Biochemist: How does a nanobody grip a surface where aromatic side chains lie among acidic and basic ones, so that covering the greasy parts risks burying a charge? The target is the immunity protein Imm1 from Amycolatopsis.

Target sequence: MKLEAWWDEDADEGTIVETPAELDAVLDAVAALDGPALVQFYDADEPKQVEFAVGLNGDRGVLRYAGLDDMGGSTSRATKQRFTAPEGGVLYYCMSADTEFPDDAEIPAADAREAAHEFLRIGGTRPTGVAWQDA

Starting nanobody: QVQLVESGGGLVQPGGSLRLSCVDSRSPRFPLITNWYRQAPGKERELVAALIGSTYIDYADSVKGRFTISRDNAKNTVYLQMRDLKPEDTAVYYCNLHLSFFLDPNPWGQGTQVTVSS

Computed backbone of the complex, before any changes:
């Protein structure tokens, strides 16, 4: 699957991702940003089919999925409470805007990264290795 | 708030050309999805052209080969180049920017009037 990634507000074009190494390069760049940050992925050839977002913040992450099979969208849902939601809400920054997530959306960063690798492997359907809730 | 400003409309003879522009004064970068719509009197608003991501472009059948959508990220401006204009292209043209395919679109602007007549 070929993905187009958008996370860098100074970029003129999206970053193409086709391999696990290219995916990790994008996720590492997002993780290196100051504060909670999010990358949005689209199918580079059919961008209307799916949107997948990965947020990273130290040892935490979040996921958001929407597609023709889930048009209302979904976010990750913690099944083991490991993180306390910050005062002021769970906010991840993408492209000059904050995105708010439910208080129980944060999961381990490693699980968020593995879900991104699953998404790339399975051709852009909703990853199955994490729990989801309606957005 | 997002404030979209469309410009470049006008009165033109059949077969003529116009170039429409769209600027988002609030947000300098991104749009992941950029759409042009038009609305003729007494009709519903219809999609004319979509630019999605870096290179994906989709056109309504009625404008294919005559209209070209493009983006200049340095100017934070989206364009609709219209050629071989026909009376049925007469409408108010609106741009719309999305951060996500599945979120509600930004509020509509005033649009820019295109009138094609002899």
């Amino acid at each position: 699957m070929k993905l187009e990634a958008w996370w860098d507000e100074d970029a003129d074009e999206g970053t193409i991702v086709e391999t696990p190494a290219e995916l990790d390069a994008v996720l590492d760049a997002v993780a290196a940003l100051d504060g909670p940050a999010l990358v949005q992925f689209y199918d580079a050839d059919e961008p209307k089919q799916v949107e997948f977002a990965v947020g990273l913040n130290g040892d935490r992450g979040v996921l958001r999925y929407a597609g023709l099979d889930d048009m209302g969208g979904s976010t990750s849902r913690a099944t083991k409470q490991r993180f306390t939601a910050p005062e002021g809400g769970v906010l991840y920054y993408c492209m000059s805007a904050d995105t708010e997530f439910p208080d129980d959306a944060e999961i381990p960063a490693a699980d968020a990264r593995e879900a991104a690798h699953e998404f790339l492997r399975i051709g852009g359907t909703r990853p199955t290795g994490v729990a989801w809730q309606d957005a | 708030q997002v404030q979209l400003v469309e410009s470049g409309g006008g009165l033109v003879q059949p077969g003529g050309s116009l170039r429409l522009s769209c600027v988002d004064s609030r947000s300098p970068r991104f749009p992941l999805i950029t759409n042009w719509y038009r609305q003729a009197p007494g009709k519903e608003r219809e999609l004319v052209a979509a630019l999605i991501g870096s290179t994906y472009i989709d056109y309504a059948d009625s404008v294919k080969g005559r209209f070209t959508i493009s983006r200049d990220n340095a100017k934070n401006t989206v364009y609709l180049q219209m050629r071989d204009l026909k009376p049925e292209d007469t409408a108010v043209y609106y741009c719309n920017l999305h951060l996500s395919f599945f979120l509600d679109p930004n509020p509509w602007g005033q649009g820019t009037q295109v009138t094609v007549s002899s």

Structural biologist: It has to match both shape and charge. Every structure and binding outcome here is computed rather than measured. Each mutant is built on, and compared with, the best so far, called the working design.

Biochemist: Take F to G at position 30, F to L at 101 and P to D at 105.

Structural biologist: Binder F30 rests on target M95 and F101 on target K48, while P105 has no lasting contact. The set is predicted to boost binding and becomes the working design. G30 and D105 make no steady contact, but L101 keeps target K48, adds Y42 and forms a backbone hydrogen bond to E51. Leucine may let CDR3 settle closer, though its contribution isn't isolated.

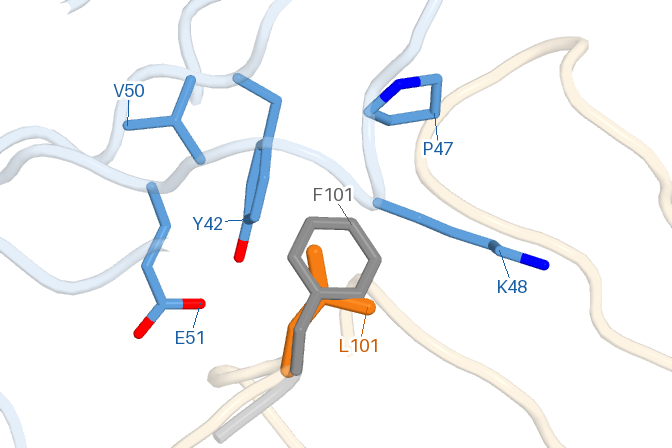
F to L at 101, with the old side chain gray, the new orange, and target residues including Y42, K48 and E51 blue. Throughout, dashed lines are the polar contacts of just the one model drawn; the discussion ignores those that don't recur across predictions.

Biochemist: What about G to I at position 53, S to T at 54, T to G at 55 and L to R at 99?

Structural biologist: In CDR2, G53 grazes target E4 and W6, S54 hydrogen-bonds to target E4 and G14, and T55 has no regular partner. L99's backbone bonds to target Y42. This mutant is expected to be a stronger binder and carries forward. I53 covers target W6 and Y42, T54 meets target E4 and Y42, and R99 reaches target A97 and the D98 backbone. Covering the aromatics plausibly outweighs the lost hydrogen bonds.

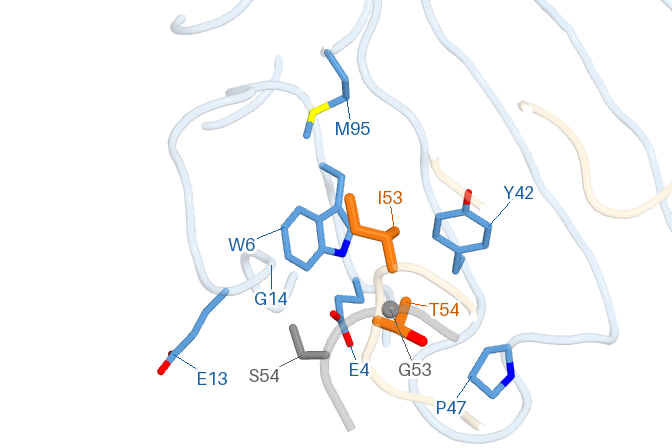
S to T at 54 and G to I at 53, beside target E4, W6 and Y42.

Biochemist: And L to E at position 32, I to V at 53 and L to K at 101?

Structural biologist: L32 touches target Q40 and M95, I53 those aromatics, and L101 target Y42, K48 and E51. The substitutions are predicted to diminish binding sharply. No reliable pose emerges, but charging two hydrophobic contacts may be costly.

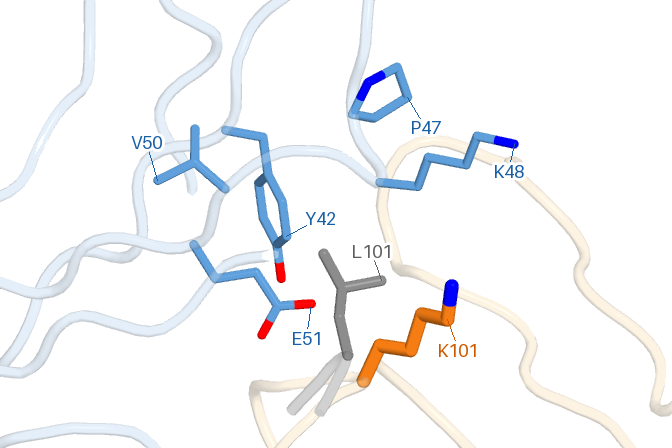
L to K at 101, near target Y42, K48 and E51.

Biochemist: How about I to V at position 52 and Y to S at 56?

Structural biologist: Both original residues lie against target P47 and K48, and I52 also meets target Y42. A much weaker binder is expected. V52 retains only target K48, and S56 only target P47, suggesting that the smaller side chains cannot span this loop.

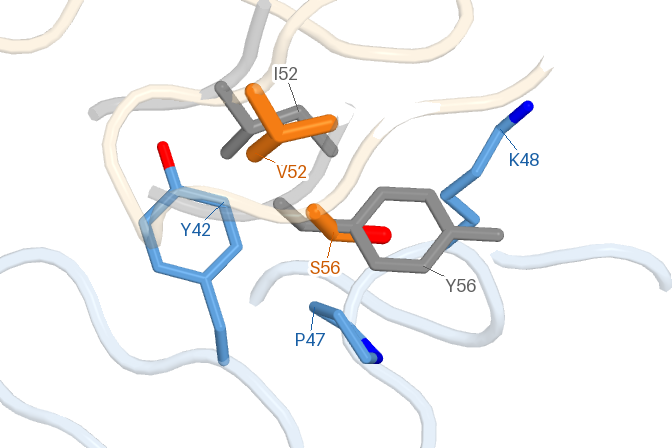
I to V at 52 and Y to S at 56, with target Y42, P47 and K48.

Biochemist: Consider T to I at position 54, Y to W at 56, F to M at 102 and L to F at 103.

Structural biologist: T54 sits on target E4 and Y42, and Y56 on that loop. F102 contacts target E51, A66, G67 and M71, while L103 skims the surface nearby. This combination is predicted to diminish binding greatly. Crowding is possible, but there is no trustworthy pose to show it.

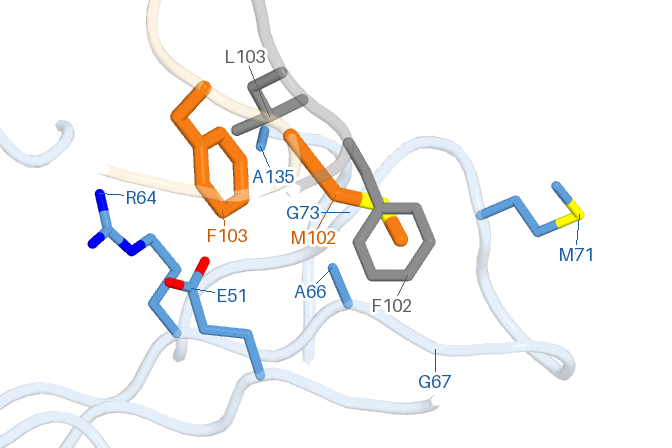
F to M at 102 and L to F at 103, near target E51, R64 and M71.

Biochemist: What of P to S at position 31, L to I at both 32 and 101, and L to K at 103?

Structural biologist: P31 has no steady partner and L103 only glancing ones. L32 meets target Q40 and M95, and L101 target Y42, K48 and E51. Predicted binding is about unchanged, so the working design stays. Both new isoleucines touch target Y42, and I53 gains target M95, while binder R29 loses target E9. Gains and losses may cancel.

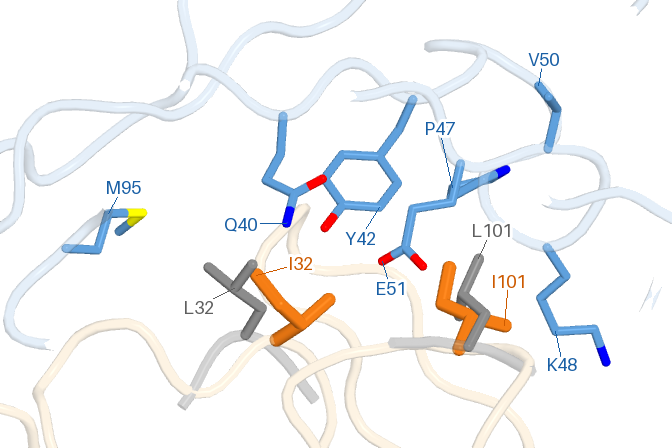
L to I at 101 and 32, with target Q40, Y42, K48 and M95.

Biochemist: And R to Y at position 26, L to I at 32, T to P at 54 and F to E at 102?

Structural biologist: R26 has no stable contact, while L32, T54 and F102 lie by target M95, Y42 and M71, respectively. This is expected to be a far weaker binder, and it cannot be placed confidently. Glutamate may be repelled by target E51, or proline may distort CDR2.

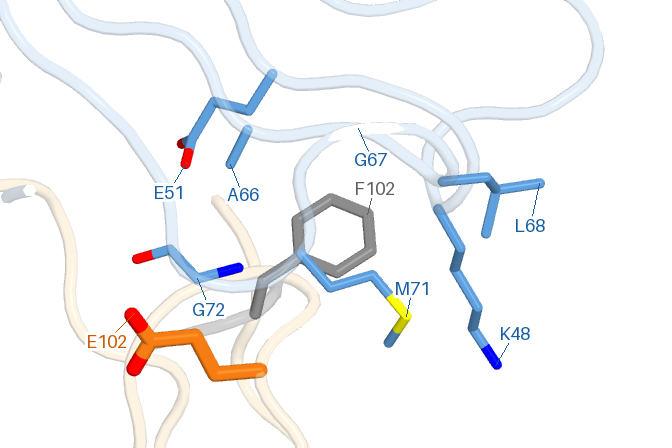
F to E at 102, beside target E51, A66 and M71.

Biochemist: What happens with I to M at position 53 and Y to W at 56?

Structural biologist: I53 covers target W6 and Y42, and Y56 target P47 and K48. The pair is predicted to diminish binding. Both replacements keep those partners, but binder L32, I52 and L101 lose packing against target Q40, Y42 and E51, respectively. The larger side chains may nudge their neighbours away.

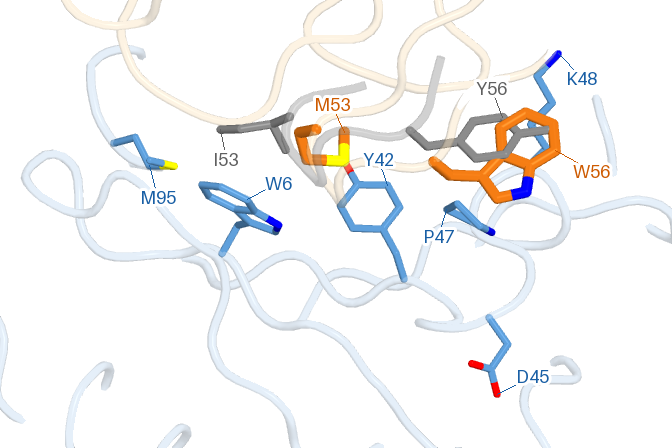
I to M at 53 and Y to W at 56, with target W6, Y42, P47 and K48.

Biochemist: How about R to K at position 29 and T to S at 54?

Structural biologist: R29 leans on target E9 and bonds to its backbone, and T54 contacts target E4 and Y42. The mutant is expected to be a much weaker binder. K29 gains a salt bridge to target D12, but S54 only brushes target E4, and I52 loses target Y42. Threonine's methyl group may help seat CDR2.

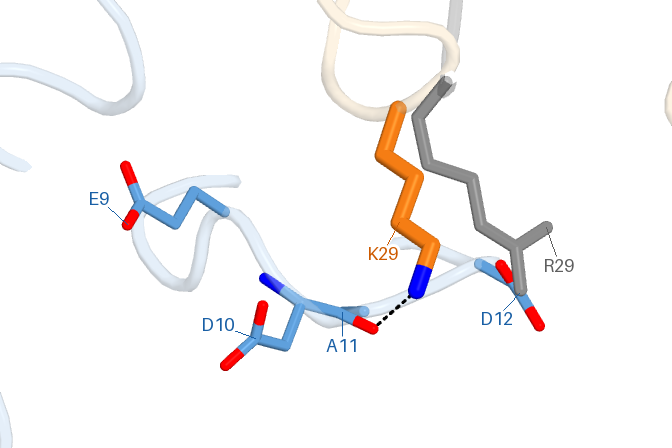
R to K at 29 near target E9 and D12, with the old binder overlaid on the new pose.

Biochemist: And G to P at position 30 with T to S at 54?

Structural biologist: G30 has no persistent contact, whereas T54 has target E4 and Y42. These are predicted to diminish binding severely, leaving no dependable pose. The missing methyl or a stiffened CDR1 could be responsible.

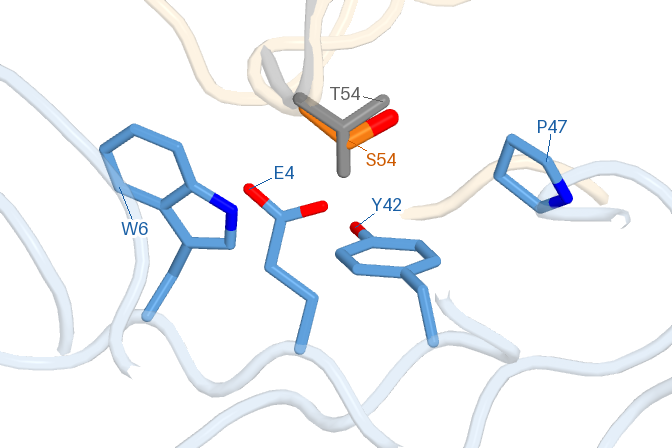
T to S at 54, near target E4, W6 and Y42.

Biochemist: Take R to K at position 29, T to S at 54 and L to D at 103.

Structural biologist: R29 holds target E9, T54 target E4 and Y42, and L103 grazes target R64, M71, G72 and A135. Again, a far weaker binder is expected. K29 pairs with target D10, but D103 has no steady contact, and positions 52 and 54 lose target Y42. Serine at 54 is the recurring suspect, although it is never the sole substitution.

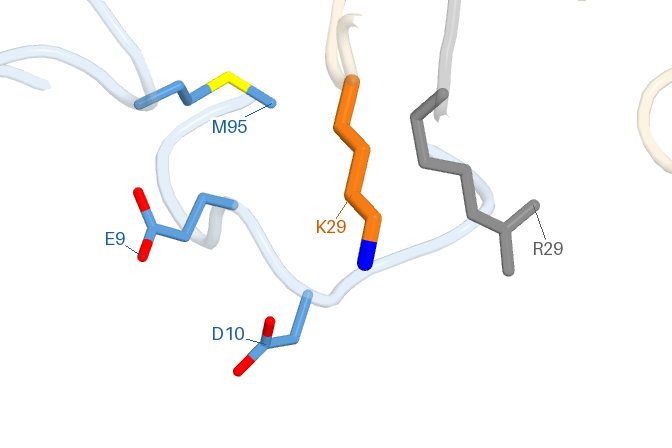
R to K at 29 near target E9 and D10, with the old binder superimposed on the new pose.

Biochemist: What about S to G at position 27, T to N at 54, Y to N at 56 and F to L at 102?

Structural biologist: S27 brushes target S96, while T54, Y56 and F102 rest by target Y42, P47 and M71, respectively. The set is predicted to diminish binding steeply. The pose is uncertain, but removing two aromatic rings probably sacrifices packing.

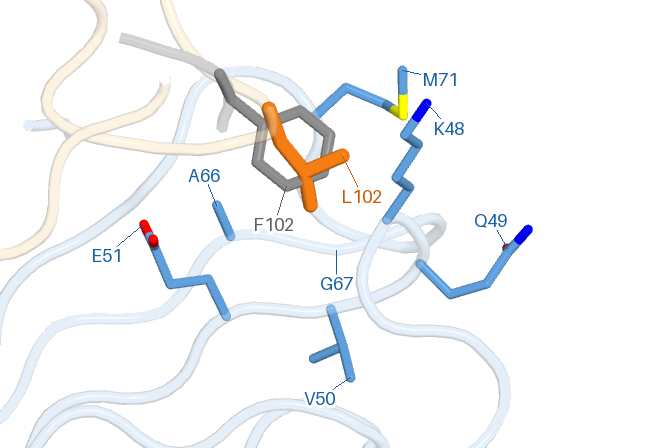
F to L at 102, with target E51, A66, G67 and M71.

Biochemist: And I to E at position 33 with H to R at 98?

Structural biologist: I33 just reaches target Y42, and H98 has no consistent partner. This pair is predicted to boost binding and enters the working design. R98 forms a salt bridge with target E51, and the pose shifts, bringing L101 onto target L38 and R64, and R99 to target S96. These gains may offset the like charges now placed close together: binder E33 with target E51, and binder R98 with target R64.

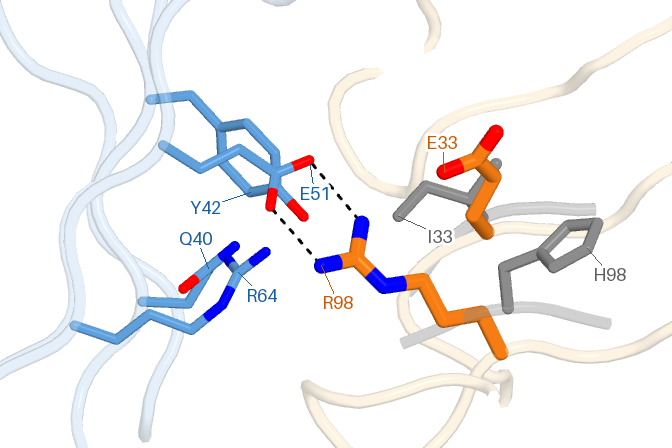
H to R at 98 and I to E at 33, near target Y42, E51 and R64.

Biochemist: Consider P to I at position 28 and P to A at 31.

Structural biologist: Neither proline steadily touches the target. A stronger binder is expected, so both substitutions are kept. I28 stays clear, A31 grazes target S96, and R29 moves its salt bridge from target D10 to D12. Those contacts explain little, though removing prolines may relax CDR1.

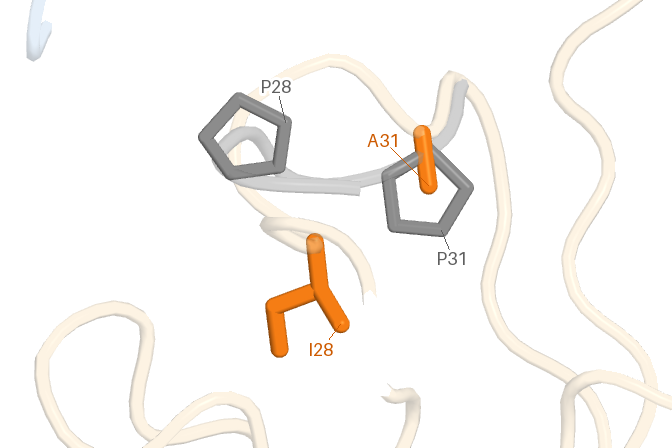
P to A at 31 and P to I at 28, with no target residue close enough to draw.

Biochemist: What of I to M at position 53 and S to N at 100?

Structural biologist: I53 lies on target W6 and Y42, and S100 on target T99. Together they are predicted to diminish binding greatly. M53 keeps both aromatics, while N100 meets target E51 and bonds to target R64 in a different pose, which may suit the rest of the interface less well.

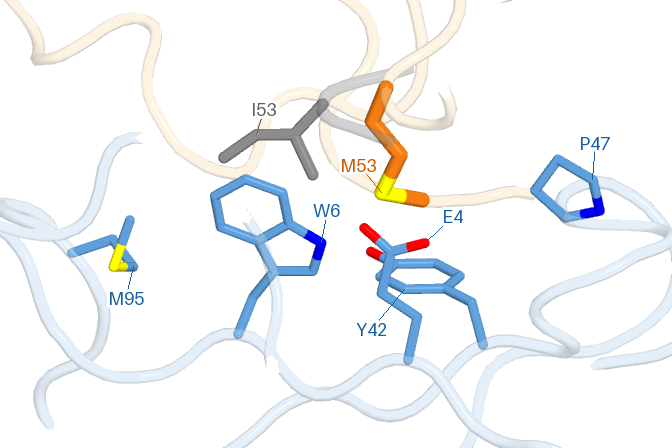
I to M at 53, beside target W6 and Y42.

Biochemist: Which design is best overall?

Structural biologist: The working design that gained I28 and A31, which is expected to be a far stronger binder than the start and has a confidently modelled interface.

Its sequence: QVQLVESGGGLVQPGGSLRLSCVDSRSIRGALETNWYRQAPGKERELVAALIITGYIDYADSVKGRFTISRDNAKNTVYLQMRDLKPEDTAVYYCNLRRSLFLDDNPWGQGTQVTVSS

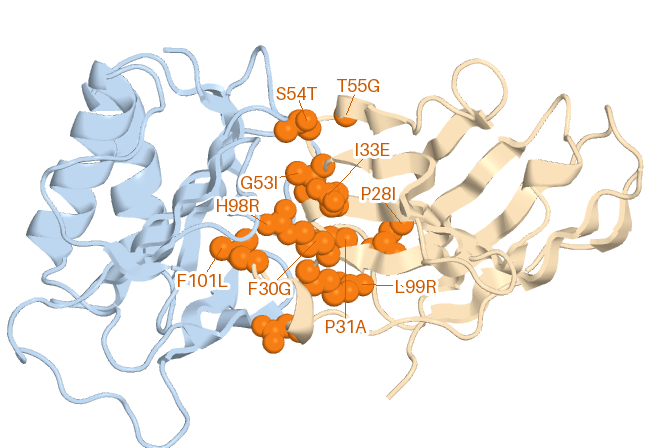
The whole final complex, with the target pale blue, the binder pale orange and side chains differing from the start as orange spheres.

Biochemist: So what does this target want from a binder?

Structural biologist: Substitutions come in groups, so individual preferences are inferences. The predictions favor branched side chains, I52, I53 and T54, around target Y42, with I53 also covering target W6. Aromatic Y56 spans target P47 and K48, and acidic D58 pairs with that lysine. In CDR3 they favor hydrophobic L101 and F102 against target R64 and T99, with basic R98 facing target E51. In CDR1, R29 serves the target's acidic loop at D10 and D12. They argue against shrinking 52, 54 or 56, putting methionine at 53, or introducing charge at 32, 101 or 102.